Interviewer: What surface of the target does the binder cover?

Designer: A mostly helical patch, with adjoining loops, on a phosphopantetheine-binding protein from Actinomycetes. The structures and binding changes we discuss all come from computer prediction, with no laboratory measurement.

Interviewer: The target, possibly one domain of the protein, is: MSDRITEESFVAAFSAALEEVTEEPLPPGFTLDSKFIDLDLDSMSRLEVITCLEDRLQQVIGDRMLGQSFTPRDLLDALNERSSGEKD

The starting minibinder, 90 residues long, is: MSSSSSSSEDEEEYEELAREFAEKFANIRAKLLRLVQNGGTPEEIRRVRRRIREIIDEVLAVEGSEEVLLRLYRLLRENFRPLRWLLRQL

Predicted complex (target, then binder):
Amino acid sequence: MSDRITEESFVAAFSAALEEVTEEPLPPGFTLDSKFIDLDLDSMSRLEVITCLEDRLQQVIGDRMLGQSFTPRDLLDALNERSSGEKD
Amino acid sequence: MSSSSSSSEDEEEYEELAREFAEKFANIRAKLLRLVQNGGTPEEIRRVRRRIREIIDEVLAVEGSEEVLLRLYRLLRENFRPLRWLLRQL
């Protein structure tokens, strides 16, 4: 099987990371296409969520993706492209 | 060989940004350390938290090549971890 991250796996990891940092569940109605800014997280909390998500996914995401990626789907797509397209 | 000349400019660009941000992080880390050691007013603590957020936002707003941005984000995470630890001591 490929190393691609499924939507289901990503949502689970993201939800767990968000809950670990904020101690609140994923907001009702939040989807992969919802914007990160709609979570009402300050930049410090976003750094913590990214760090936790990286640990859960065993992937390097980079804070740039959270600051420049506008939705979790943007991160998921970037991770899947990067893991399959690493250059030599 | 066009990629080679771009990487040299990327190294210079990163070094300039890194120096600038490292100074900002060092300054705020020193202020935060003094607050942890000596105590601070709630207003002083809020001001330090705001400044840290401002520095983070500046890093996240930088535009440039992906190589430069990834290096800056690594620097950001490395500098944020000790700040987060110190903030928890308040």
């Amino acid at each position: 099987m490929s190393d691609r991250i499924t939507e289901e796996s990503f949502v689970a990891a993201f939800s767990a990371a968000l809950e670990e940092v904020t101690e609140e569940p994923l907001p009702p109605g939040f989807t992969l296409d919802s914007k990160f800014i709609d979570l009402d997280l300050d930049s410090m909390s976003r750094l913590e969520v990214i760090t936790c998500l990286e640990d859960r996914l065993q992937q390097v995401i980079g804070d740039r993706m959270l600051g420049q990626s506008f939705t979790p789907r943007d991160l998921l797509d970037a991770l899947n492209e990067r893991s399959s397209g690493e250059k030599d | 060989m066009s990629s080679s000349s771009s990487s040299s400019e990327d190294e210079e660009e990163y070094e300039e940004l890194a120096r600038e941000f490292a100074e900002k992080f060092a300054n705020i880390r020193a202020k935060l350390l003094r607050l942890v050691q000596n105590g601070g007013t709630p207003e002083e603590i809020r001001r330090v938290r705001r400044r840290i957020r401002e520095i983070i936002d500046e890093v996240l707003a930088v535009e440039g090549s992906e190589e430069v941005l990834l290096r800056l984000y690594r620097l950001l995470r490395e500098n944020f971890r000790p700040l987060r630890w110190l903030l928890r001591q308040l």

Each trial modifies the running best and is compared with it. What about L60K/R81H, in binder helices 2 and 3?

Designer: The starting design has no reliable pose, so neither residue has known contacts. Predicted affinity decreases. The variant is also unplaced, leaving the cause unclear.

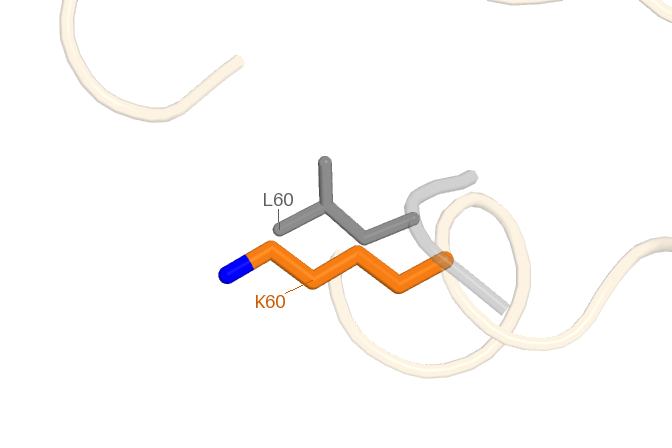
L60K, with no target residue near enough to draw; close-ups show old side chains in gray, new ones in orange and target residues in blue. Each close-up shows one of several predicted models, with close polar atoms joined by dashes; the description keeps to bonds found in a majority of the models.

Interviewer: And L76M, in helix 3?

Designer: L76 has no established partner, and the substitution is predicted to be deleterious. Methionine is more flexible, but no dependable pose links that to the result.

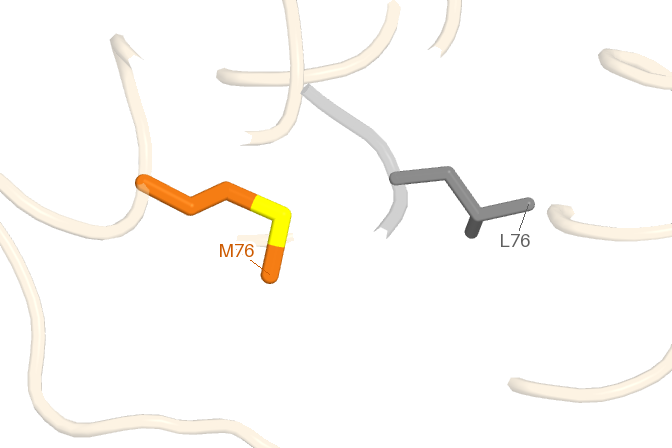
L76M, with no target residue nearby.

Interviewer: Y73Q, in the same helix?

Designer: What Y73 touches is unknown at this stage. The variant is a poorer predicted binder, still without a settled pose. Losing the aromatic ring may matter.

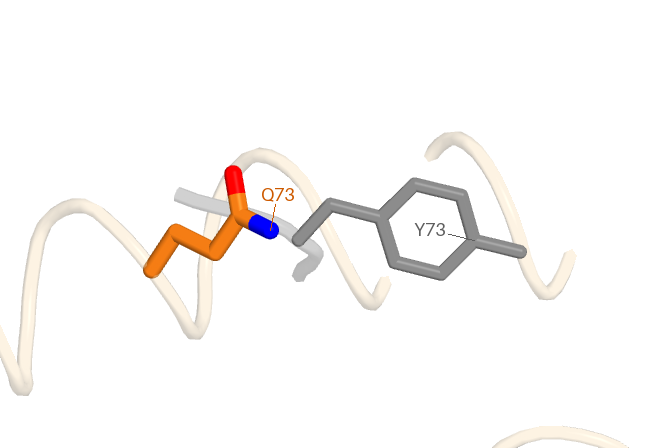
Y73Q, with no target residue in range.

Interviewer: Back at position 76, what does L76F do?

Designer: It replaces the same unplaced leucine, and predicted affinity decreases. The pose remains uncertain, but since both replacements are hydrophobic, leucine's particular shape may count.

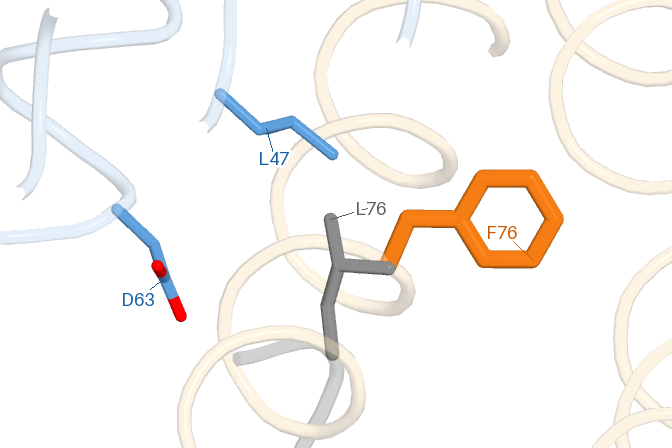
L76F with target L47 and D63.

Interviewer: How about R53Q, in helix 2?

Designer: R53 has no assignable contacts. Removing its charge is predicted to be neutral and leaves the pose unresolved, so the starting design stays.

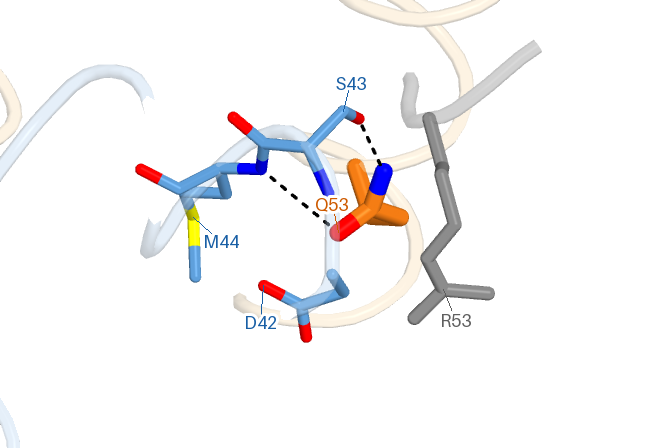
R53Q with target D42, S43 and M44.

Interviewer: And R77N, in helix 3?

Designer: This arginine's partners are also undetermined. The substitution is predicted to be damaging. No firm pose emerges, though a long, positive side chain could suit this acidic target.

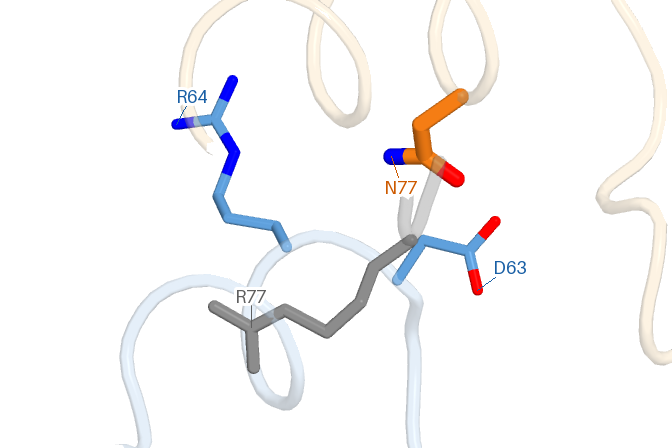
R77N with target D63 and R64.

Interviewer: What about I56P/R77I?

Designer: Neither I56, in helix 2, nor R77 can be placed against the target. Predicted affinity decreases, again without a trustworthy pose. Proline can disrupt a helix and isoleucine removes a charge, so either could be responsible.

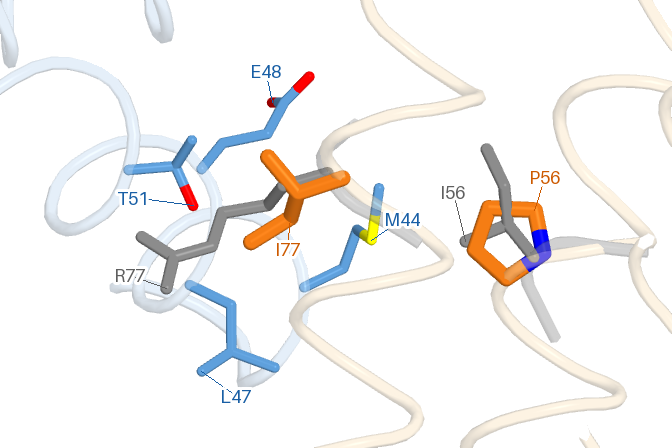
I56P/R77I with target M44, L47, E48 and T51.

Interviewer: R88K, near the end of helix 3?

Designer: R88 has no known contacts either. The substitution is predicted to be beneficial, and this becomes the running best. The binder now has a defined pose, yet K88 makes no lasting contact with the target, so contacts don't explain the gain.

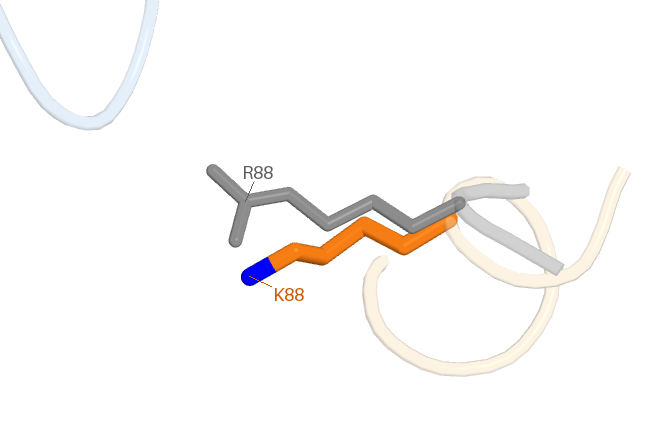
R88K, with no target residue close by.

Interviewer: With R88K carried forward, what about I56L?

Designer: I56 rests against target S43, M44 and L47. Leucine gives a poorer predicted binder, and the pose becomes uncertain. The two are isomers, which suggests that the fit depends on isoleucine's branching.

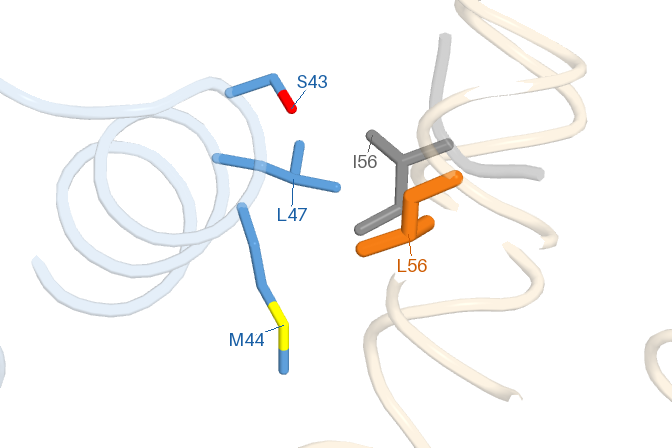
I56L with target S43, M44 and L47.

Interviewer: And Y73F/F80Y, both in helix 3?

Designer: Y73 lies against target R64, and F80 against target M44, L47 and E48. Predicted affinity decreases sharply, and no reliable pose remains. One ring loses a hydroxyl while the other gains one beside hydrophobic residues; their effects can't be separated.

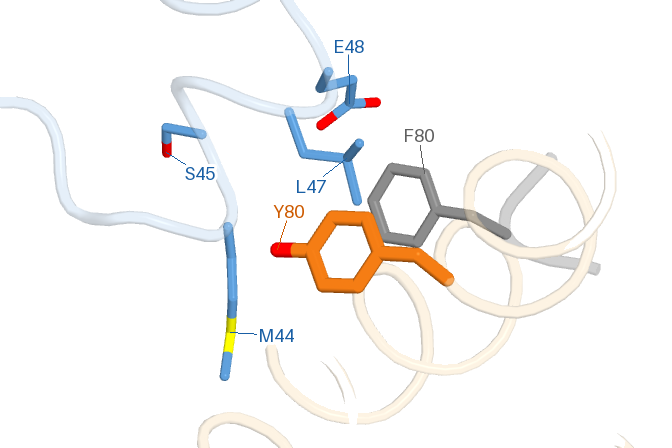
F80Y with target M44, S45, L47 and E48.

Interviewer: What happens with R84Y, further along that helix?

Designer: R84 forms a salt bridge with target E20. Replacing it is predicted to be highly advantageous, giving a new running best. Y84 packs against target E48, T51 and C52. Elsewhere, binder R49 gains a salt bridge to target E48, and binder W85 meets target D55, which loses its bridge to binder R81. A broad ring on the target helix probably seats the binder better than the charge pair does.

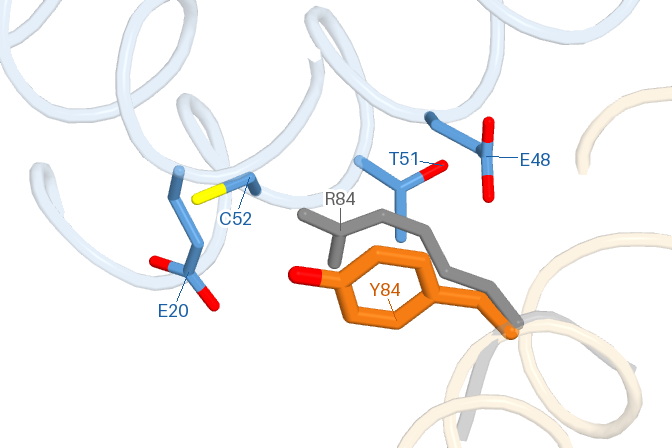
R84Y with target E20, E48, T51 and C52.

Interviewer: On top of R88K/R84Y, how does I56M/F80A fare?

Designer: I56 covers target S43, M44 and L47, while F80 covers M44, L47 and E48. The variant is a far poorer predicted binder, with no dependable pose. Changing one side chain's shape and removing the other's ring plausibly undoes their shared hydrophobic packing, though neither is isolated.

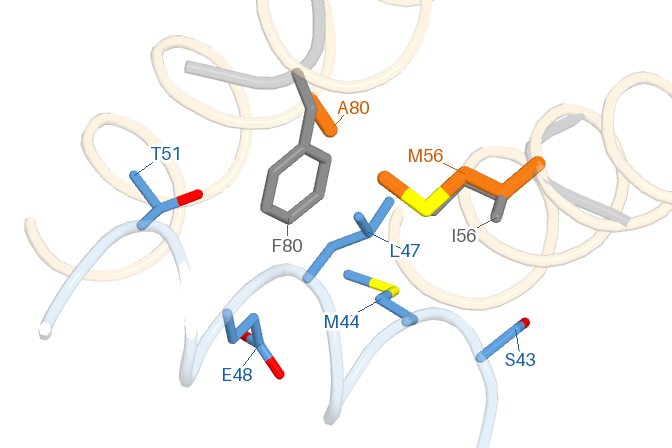
I56M/F80A with target S43, M44, L47, E48 and T51.

Interviewer: I52A, in helix 2?

Designer: I52 touches target M44. Alanine is predicted to be tolerated, with about the same result, and isn't kept. A52 still reaches M44, so the extra bulk seems dispensable.

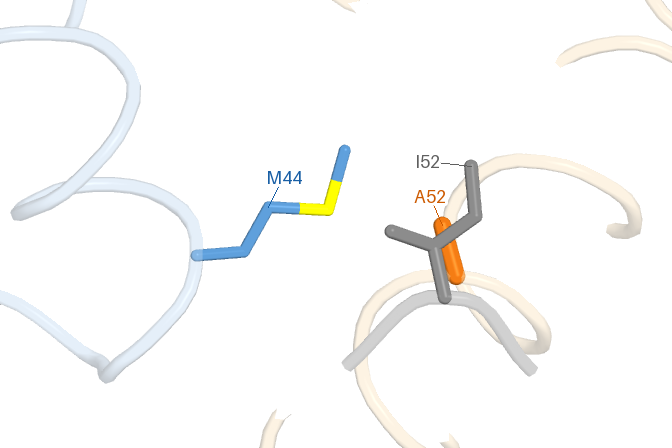
I52A with target M44.

Interviewer: What about E12A/G64S, in binder helix 1 and a loop?

Designer: Neither residue consistently touches the target. Predicted affinity increases, and both substitutions join the running best. The new residues also stay off the target, and binder R53 loses its contact with target D42. Alanine might favor the helix, or serine restrain the loop, but contacts offer no explanation and neither can take the credit alone.

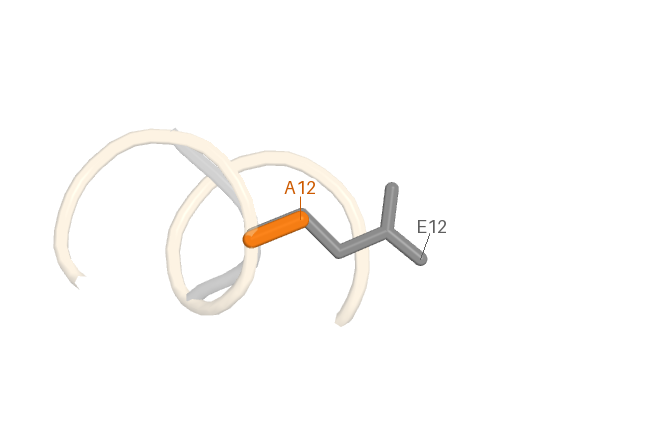
E12A, with no target residue near enough to show.

Interviewer: And V48I/I55L, in helix 2?

Designer: Both binder residues lack stable target contacts. The pair is predicted to be deleterious. The replacements make none either, so any cause may lie in the binder's own packing.

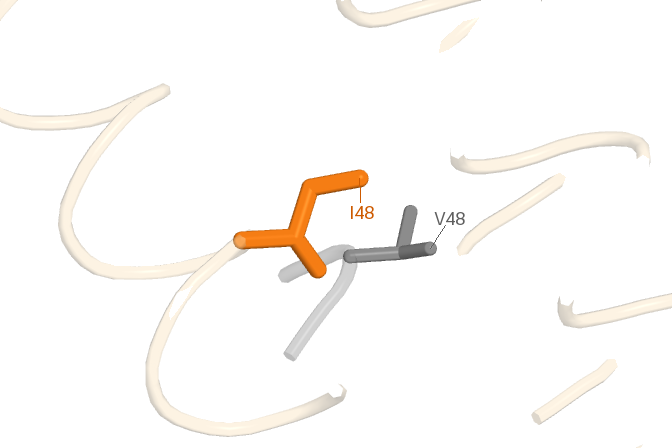
V48I, with no target residue in range.

Interviewer: S65A/L69R?

Designer: Binder S65, in a loop, and L69, in helix 3, have no regular partners on the target. Predicted affinity decreases, and neither replacement finds one. Losing a loop hydroxyl or putting a charge in place of leucine could disturb the fold, but that is conjecture.

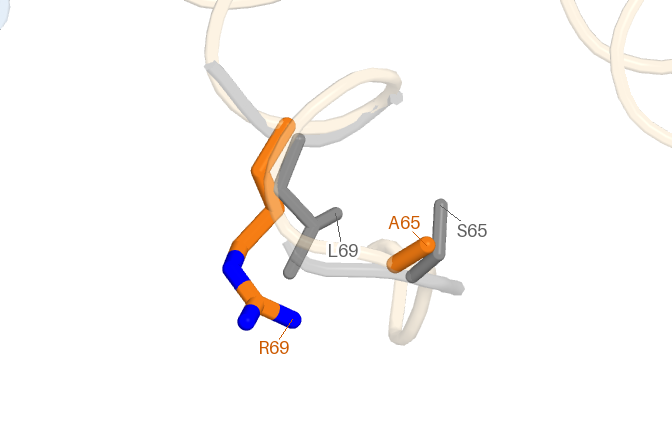
S65A/L69R, with no target residue nearby.

Interviewer: And P82K, in helix 3?

Designer: P82 has no persistent target contact. Lysine is predicted to be damaging. K82 has none either, but binder W85 loses target D55 while binder Y73 picks up target M65. Proline may shape this helix in a way that positions its neighbors.

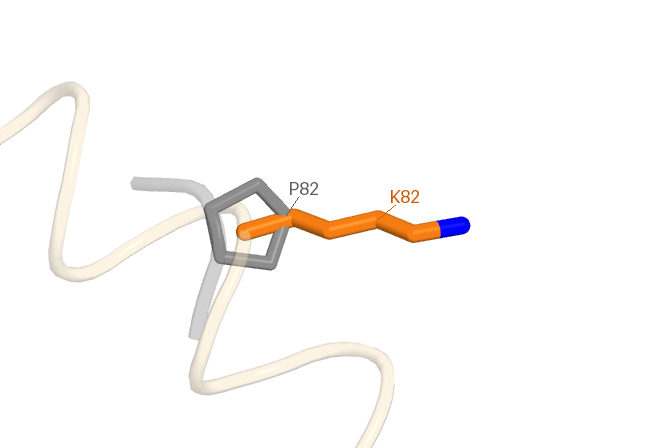
P82K, with no target residue close enough to draw.

Interviewer: Which design comes out best overall?

Designer: The one carrying E12A/G64S/R84Y/R88K. It is a far better predicted binder than the start, and its modelled interface is confident.

Its sequence is: MSSSSSSSEDEAEYEELAREFAEKFANIRAKLLRLVQNGGTPEEIRRVRRRIREIIDEVLAVESSEEVLLRLYRLLRENFRPLYWLLKQL

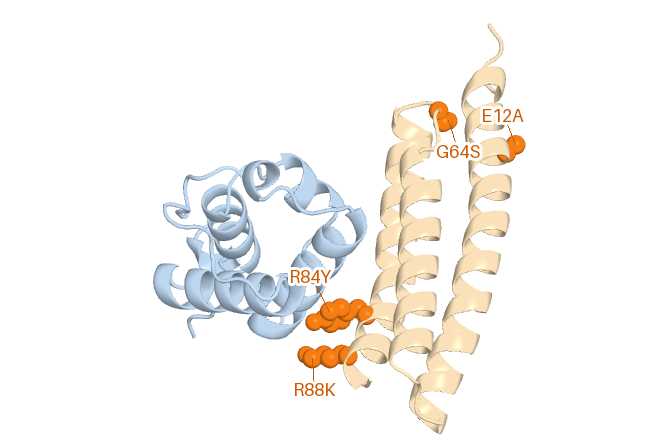
The final complex, with the target in pale blue, the binder in pale orange and side chains that differ from the start as orange spheres.

Interviewer: So what does this target want from a binder?

Designer: The predictions favor hydrophobic packing around target M44 and L47, supplied by binder helices 2 and 3. That means isoleucine at 56, leucine at 76 and phenylalanine at 80, although F80 is only ever changed alongside another residue. Binder I52 and R53 also touch M44, but position 52 can be small. An aromatic ring is favored at 84, where tyrosine covers target E48, T51 and C52. Binder W85 rests on target D55, and binder Y73 on target D63 and L66.

Around that packing, the model pairs positive side chains with the target's acids: binder R49 with E48, R74 with D63, R81 with E54, and R77 with both E54 and D63. R77 also hydrogen-bonds to the backbone of target I61, and binder D57 to target S43. These pairings are mostly untested individually.

The predictions argue against reshaping binder positions 56 and 76, even conservatively, and against glutamine at 73, asparagine at 77 or lysine at 82. They also advise against treating residues outside the interface as free to change, since substitutions there move predicted affinity in both directions.